Target, Segregation and condensation protein B from Lactobacillaceae: MYQAEIMALLFVAGDQGIAENDLANLLSIDKSAIRQNLEQLEIKLSHDKASGLKLVRFKDTFKLVTKSEYAEVLTRYFKSGLGTKLSQAALEVLSIVAYKQPITRIEVDDIRGVQSSGSVNTLVARKLIKEHGKKDVPGHPNLYVVTDYFYDYFGIKDIDELPKIEEFSTPEGNIDLFNDPNSNNDQDQAAE

Starting minibinder: RRLDLNEQFLAFLADFAQFYGEPGPSEEDGRRFFAENPQYDGIRDAVLANWDETKAVLDRIRAR

Structure prediction before any mutation:
Amino acid sequence: MYQAEIMALLFVAGDQGIAENDLANLLSIDKSAIRQNLEQLEIKLSHDKASGLKLVRFKDTFKLVTKSEYAEVLTRYFKSGLGTKLSQAALEVLSIVAYKQPITRIEVDDIRGVQSSGSVNTLVARKLIKEHGKKDVPGHPNLYVVTDYFYDYFGIKDIDELPKIEEFSTPEGNIDLFNDPNSNNDQDQAAE
Amino acid sequence: RRLDLNEQFLAFLADFAQFYGEPGPSEEDGRRFFAENPQYDGIRDAVLANWDETKAVLDRIRAR
């Protein structure tokens, strides 16, 4: 009865999934009805050979995931570069966290000069960064670090494996790390 | 507005790898990308002068 709505919600929720009780509340149905619908959906997807997706449960949370038999084509997709691209704002936040971790969102905002909450949320949802404790200042804001998935994405074990710009040579000498040759107007586009 | 040059480099690597998903981006591809993406001008000359090291990182990203 509600299987289509459940699939739509779980598709939008992605890797986070949705708890059983939250699904029941979103659909305005009781606990026994949501359990029956989830059981029926699981069986339907499991037996449908045309479905690349299955329903899985982690504790009280439900997710749509890909079936293991399609791992090869999915690997080709991820290696192809066709996936959803990170915005410039998200790339900036990711780069700051990678080099200055552990860091709070407010500290990231200070470096960027604009609010970064949307980009932080995107990077958490993409599992590129994660919460790692709280800073011991008033308000106790979350600290963020990059994840093991971030390191796997870049093919490195830690950030020190990336070349450092100060170690690159130019014909006329080393680049001044704090002297941005276009420091004024070229960096204002982050206001979006 | 204070991205360090190493932060700009990481952002460039992630951005460029998303744009060129297949093996073998050339230094000319890099020059074109920098011309269209002036936010990376602070690292442009260093990256292009050291293209072999930059390409080695990009190839590791693609191999994973």

Every structure and effect on binding here is a computed prediction, not a measurement.

## Design 1

Problem: Do L5F, A11V and A46I do anything to binding at all?

Solution: Not really; the prediction is neutral, and the parent sequence stays. In the binder's first helix, F5 adds target D180 and V11 adds target E92, while I46 in helix 3 trades target I175 for I165 and P171. Hydrogen bonds to target S95 disappear, so gains and losses may cancel.

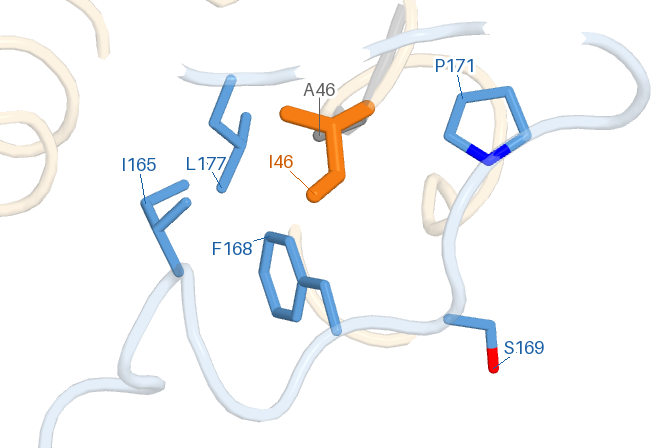
A46I near target I165, F168 and P171, with the old binder overlaid on the new pose, the old side chain gray, the new orange and the target blue. Throughout, dashed lines are the polar contacts of just the one model drawn; only those that persist from model to model count as bonds in the text.

## Design 2

Problem: What happens to binding with R1A, E7D and A63S?

Solution: It likely falls sharply. Binder E7 lies against target S95, I96 and Y99 and forms a salt bridge with K100. The shorter D7 keeps only S95, a plausible cause, though A1 also changes, settling against target R112. Position 63 stays off the interface.

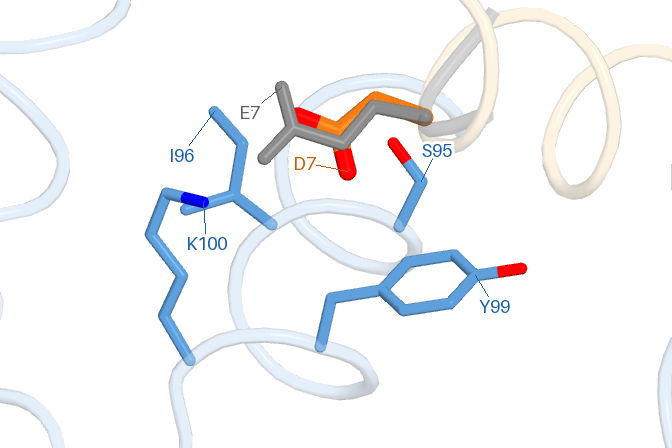
E7D beside target S95, I96, Y99 and K100.

## Design 3

Problem: Gain, loss or no change from D4S and G21K?

Solution: A predicted gain, and this becomes the parent sequence. The contacts don't explain it: in the binder's loops, S4 gives up a salt bridge to target K100, and K21 only grazes target T84.

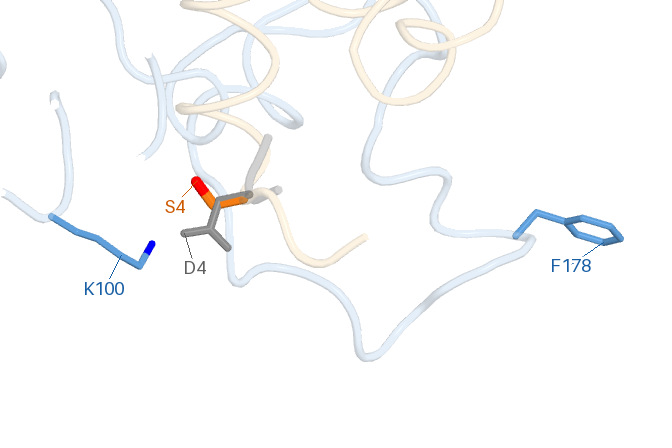
D4S near target K100 and F178.

## Design 4

Problem: Assess whether Q39E, E53R and T54F damage binding.

Solution: They do; predicted binding suffers badly. Binder E39, lacking glutamine's amide donor, loses its hydrogen bond to target Q88. In helix 4, R53 reaches the backbone of target E167 and F54 meets F168, but the binder moves and L5 and L10 lose hydrophobic contacts.

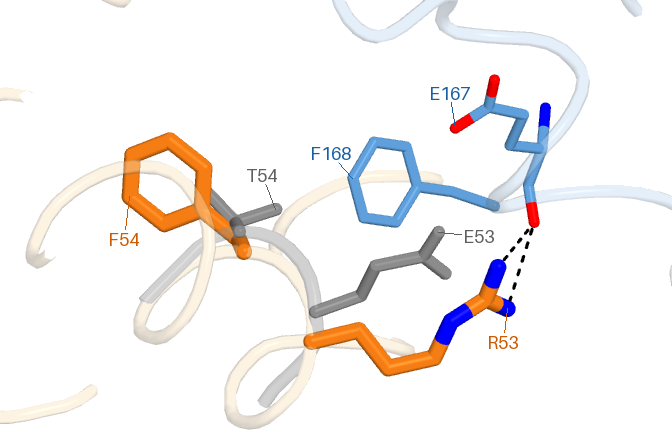
E53R and T54F by target E167 and F168, with the old binder overlaid on the new pose.

## Design 5

Problem: Would swapping the parent sequence for the D52P, E53R variant improve our hit?

Solution: No, a predicted setback. Binder R53 gains hydrogen bonds to the backbone of target E167 and I175, but the binder repositions and N6 loses its bond to target E166. P52 makes no lasting contact, though proline might disturb helix 4.

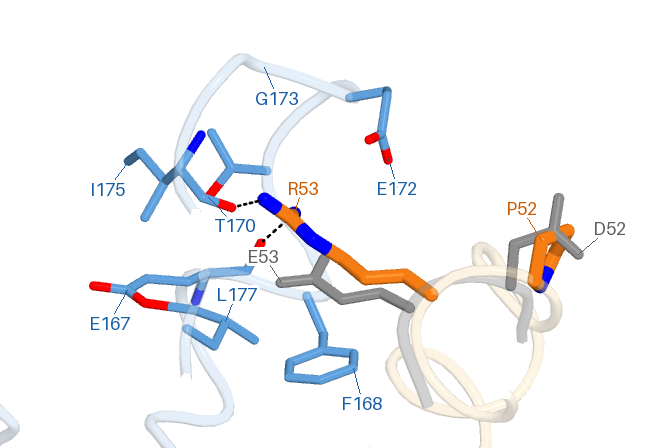
D52P and E53R near target E167, F168 and I175, with the old binder overlaid on the new pose.

## Design 6

Problem: Do R1E, A17E and I43W do anything to binding at all?

Solution: Yes, they are predicted to weaken it greatly, leaving no reliable placement. In the parent sequence, R1 and A17 only skim the target, while I43 rests on target I165. Tryptophan may be too bulky there, or the added negative charges unwelcome.

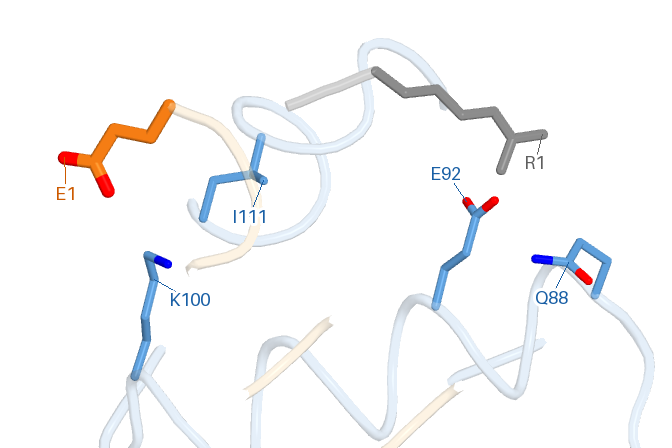
R1E overlaid on the earlier pose, near target E92 and I111.

## Design 7

Problem: What happens to binding with L10M, Q18L and E53Q?

Solution: It likely drops steeply. Binder M10 keeps leucine's partners, including target Y99, F150 and F154, and adds L94 and L162; Q53 stays on target F168. L18, however, cannot make glutamine's hydrogen bond to the backbone of target L86, which may be the cost.

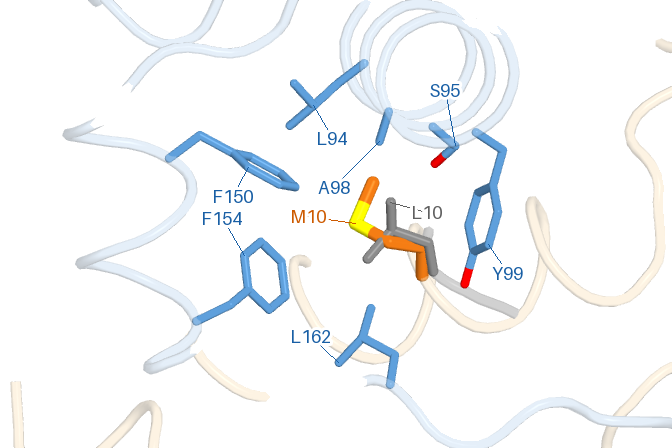
L10M among target L94, Y99, F150, F154 and L162.

## Design 8

Problem: Gain, loss or no change from A17T, F19K and E53R?

Solution: A predicted gain, and all three edits enter the parent sequence. Binder R53 stays on target F168 and forms a salt bridge with E167, replacing like charges with opposite ones. K19 settles against target K85, while T17 still only brushes Y153. The bridge may help, but E53R also appears in designs 4 and 5, so it cannot take sole credit.

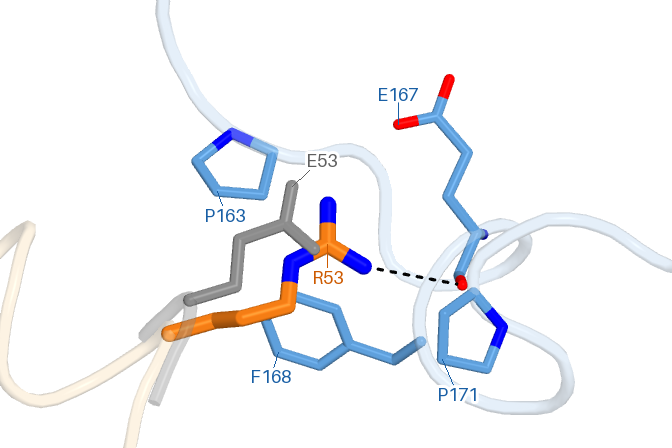
E53R beside target E167 and F168.

## Design 9

Problem: Assess whether N6S, K19D and I61R damage binding.

Solution: They do; modelled binding suffers. The smaller binder S6 retains target Y99 and E166 but loses K164 and the hydrogen bond to the I165 backbone. That may outweigh D19's new salt bridge with target K85. R61, like isoleucine, touches target F154.

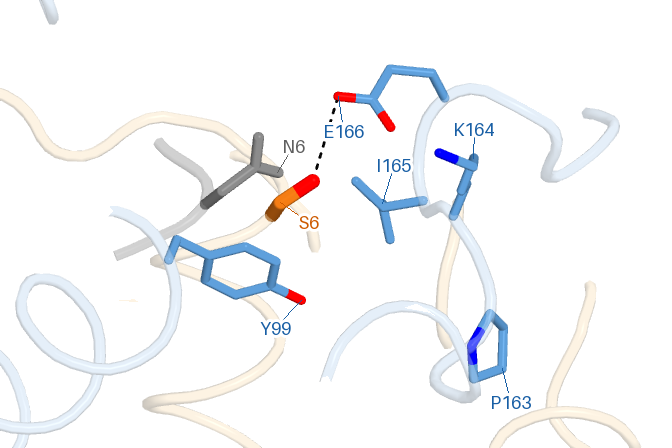
N6S among target Y99, K164, I165 and E166.

## Design 10

Problem: Would swapping the parent sequence for the F9L, R53A, I61L variant improve our hit?

Solution: No, a computed setback. Binder L9 keeps target P163, I165 and F168, and L61 keeps F154, but the binder sits differently. The clearest loss is at A53, too short for target E167 or F168, which suggests that arginine is useful here.

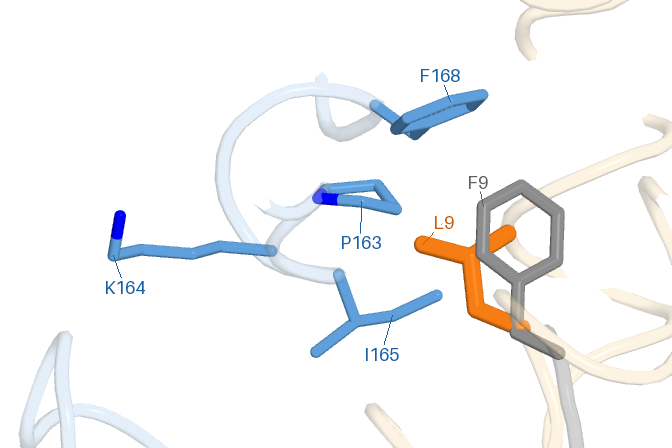
F9L against target P163, I165 and F168.

## Design 11

Problem: Do E7A and R60H do anything to binding at all?

Solution: Yes, they weaken it greatly in the prediction. Binder A7 forfeits the salt bridge to target K100 and scarcely reaches S95 and Y99, and the binder shifts. H60's new hydrogen bond to the backbone of target G155 apparently cannot compensate.

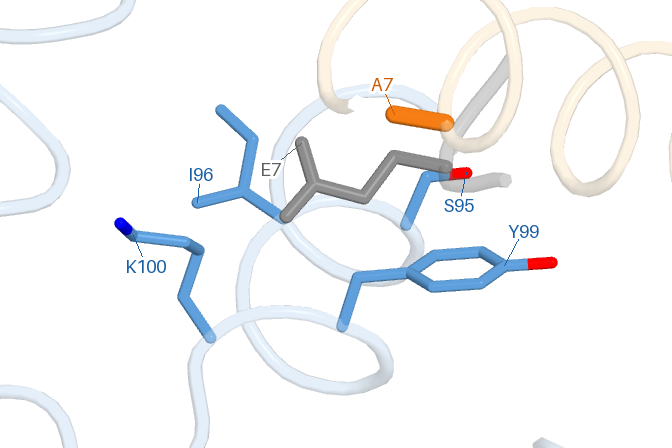
E7A facing target S95, I96, Y99 and K100.

## Design 12

Problem: What happens to binding with Y40L and R53W?

Solution: It likely plunges, and the binder's position becomes uncertain. Leucine cannot offer binder Y40's hydrogen bond to target Q88, nor tryptophan R53's salt bridge to target E167. Either could matter.

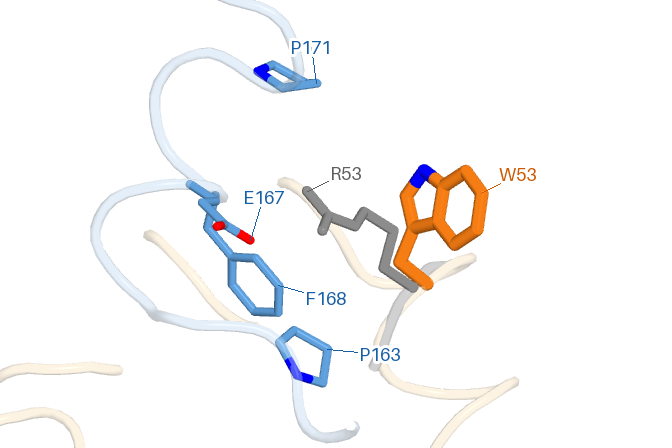
R53W overlaid on the earlier pose, near target E167 and F168.

## Design 13

Problem: Gain, loss or no change from N6V, Q18L and T54Y?

Solution: A large predicted loss, with no dependable arrangement to inspect. The edits remove the binder amides that hydrogen-bond to target I165, E166 and L86, plausibly releasing both ends of helix 1. Y54 also adds bulk near target F168.

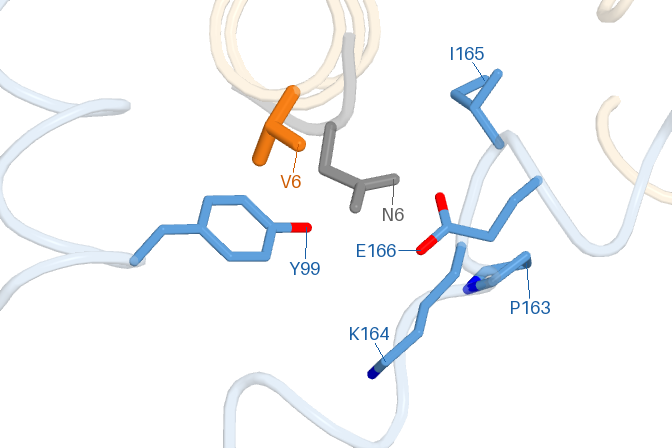
N6V overlaid on the earlier pose, near target Y99, I165 and E166.

## Design 14

Problem: Assess whether V47I and R64Y damage binding.

Solution: They do; predicted binding suffers heavily. The binder's terminal R64 pairs with target D152, whereas the uncharged Y64 lies against Y153 and hydrogen-bonds to it through its own backbone. I47 remains marginal, and the binder moves, taking A46 off target F168. The lost charge pair may be responsible.

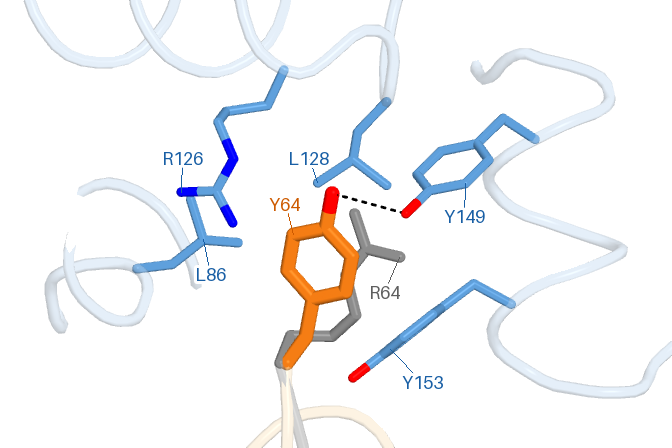
R64Y near target Y149 and Y153, with the old binder overlaid on the new pose.

## Design 15

Problem: Would swapping the parent sequence for the Q18L, N50Y variant improve our hit?

Solution: No, a major predicted setback. Binder Y50 preserves asparagine's contacts with target F168 and adds S169. L18 touches target L86 without the hydrogen bond, and both it and K19 leave K85. Every design with Q18L fares poorly, which points toward the amide, although the edit never comes alone.

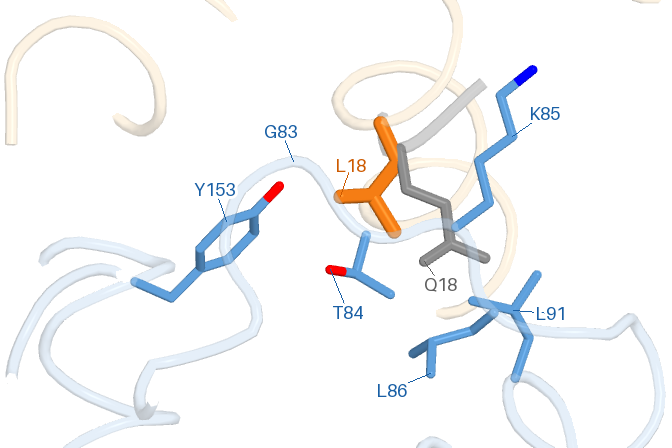
Q18L beside target K85 and L86.

## Design 16

Problem: Do N6D and E7K do anything to binding at all?

Solution: Yes, they are expected to weaken it severely, and no convincing complex emerges. Judging from the parent sequence, binder D6 would face the acidic target E166 and K7 the basic K100, so both may be repelled.

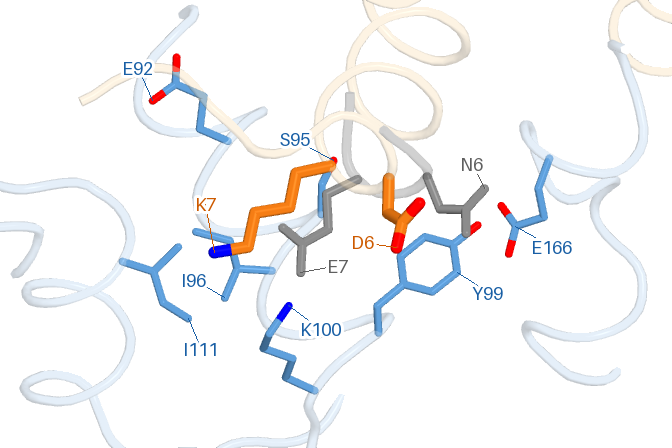
N6D and E7K overlaid on the earlier pose, near target Y99, K100 and E166.

## Design 17

Problem: What happens to binding with R2E and E7D?

Solution: It likely goes far down. Binder E2 loses the backbone hydrogen bond to target I111. This time D7 keeps the salt bridge to target K100, yet again misses I96 and Y99, suggesting that glutamate's length matters beyond its charge.

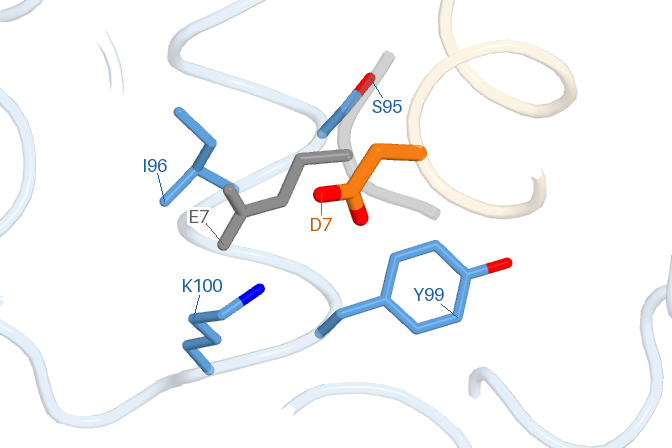
E7D near target S95, I96, Y99 and K100.

## Design 18

Problem: Gain, loss or no change from E7T, F9M and Y40N?

Solution: A large computed loss. Binder M9 keeps phenylalanine's partners, but T7 loses target Y99, K100 and the hydrogen bond to S95. N40 no longer reaches target Q88, and binder Q39's bond to it goes too. These polar losses probably contribute.

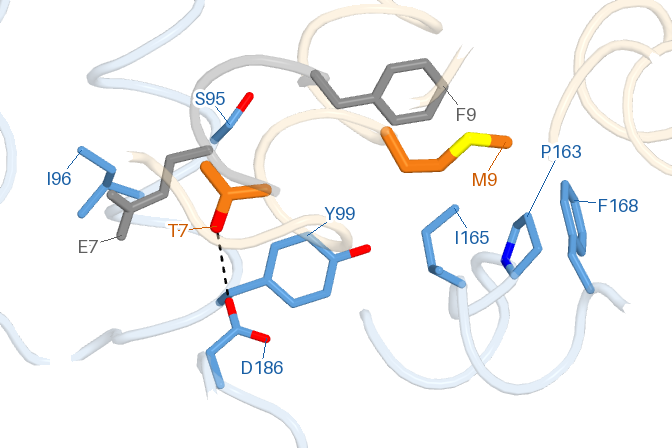
E7T and F9M near target S95, Y99, I165 and F168.

## What the target wants

The best design is design 8, which carries D4S, A17T, F19K, G21K and E53R and is predicted to bind far better than the start, with a confidently modelled interface.

Final sequence: RRLSLNEQFLAFLADFTQKYKEPGPSEEDGRRFFAENPQYDGIRDAVLANWDRTKAVLDRIRAR

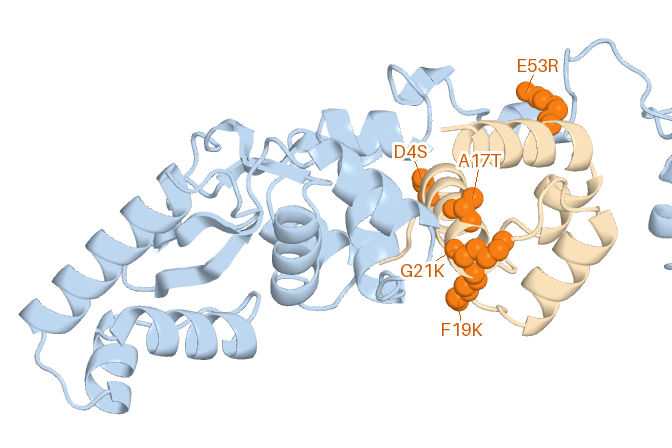
The final complex, with the target pale blue, the binder pale orange and the changed side chains as orange spheres.

The predictions favor keeping the polar anchors of binder helix 1: asparagine at 6 for target I165 and E166, glutamate at 7 to span S95, I96, Y99 and K100, and glutamine at 18 for the L86 backbone. Alongside them, hydrophobic F9 covers target P163, I165 and F168, and L10 covers Y99, F150 and F154.

Elsewhere, they favor hydrogen-bonding binder Q39 and Y40 at target Q88, and arginines at 53 and 64 opposite target E167 and D152. They disfavor shortening or reversing the charge of E7, replacing polar anchors with hydrophobic groups, and adding large aromatics at 43, 50, 53 or 54. Because every design combines edits, these preferences remain inferences.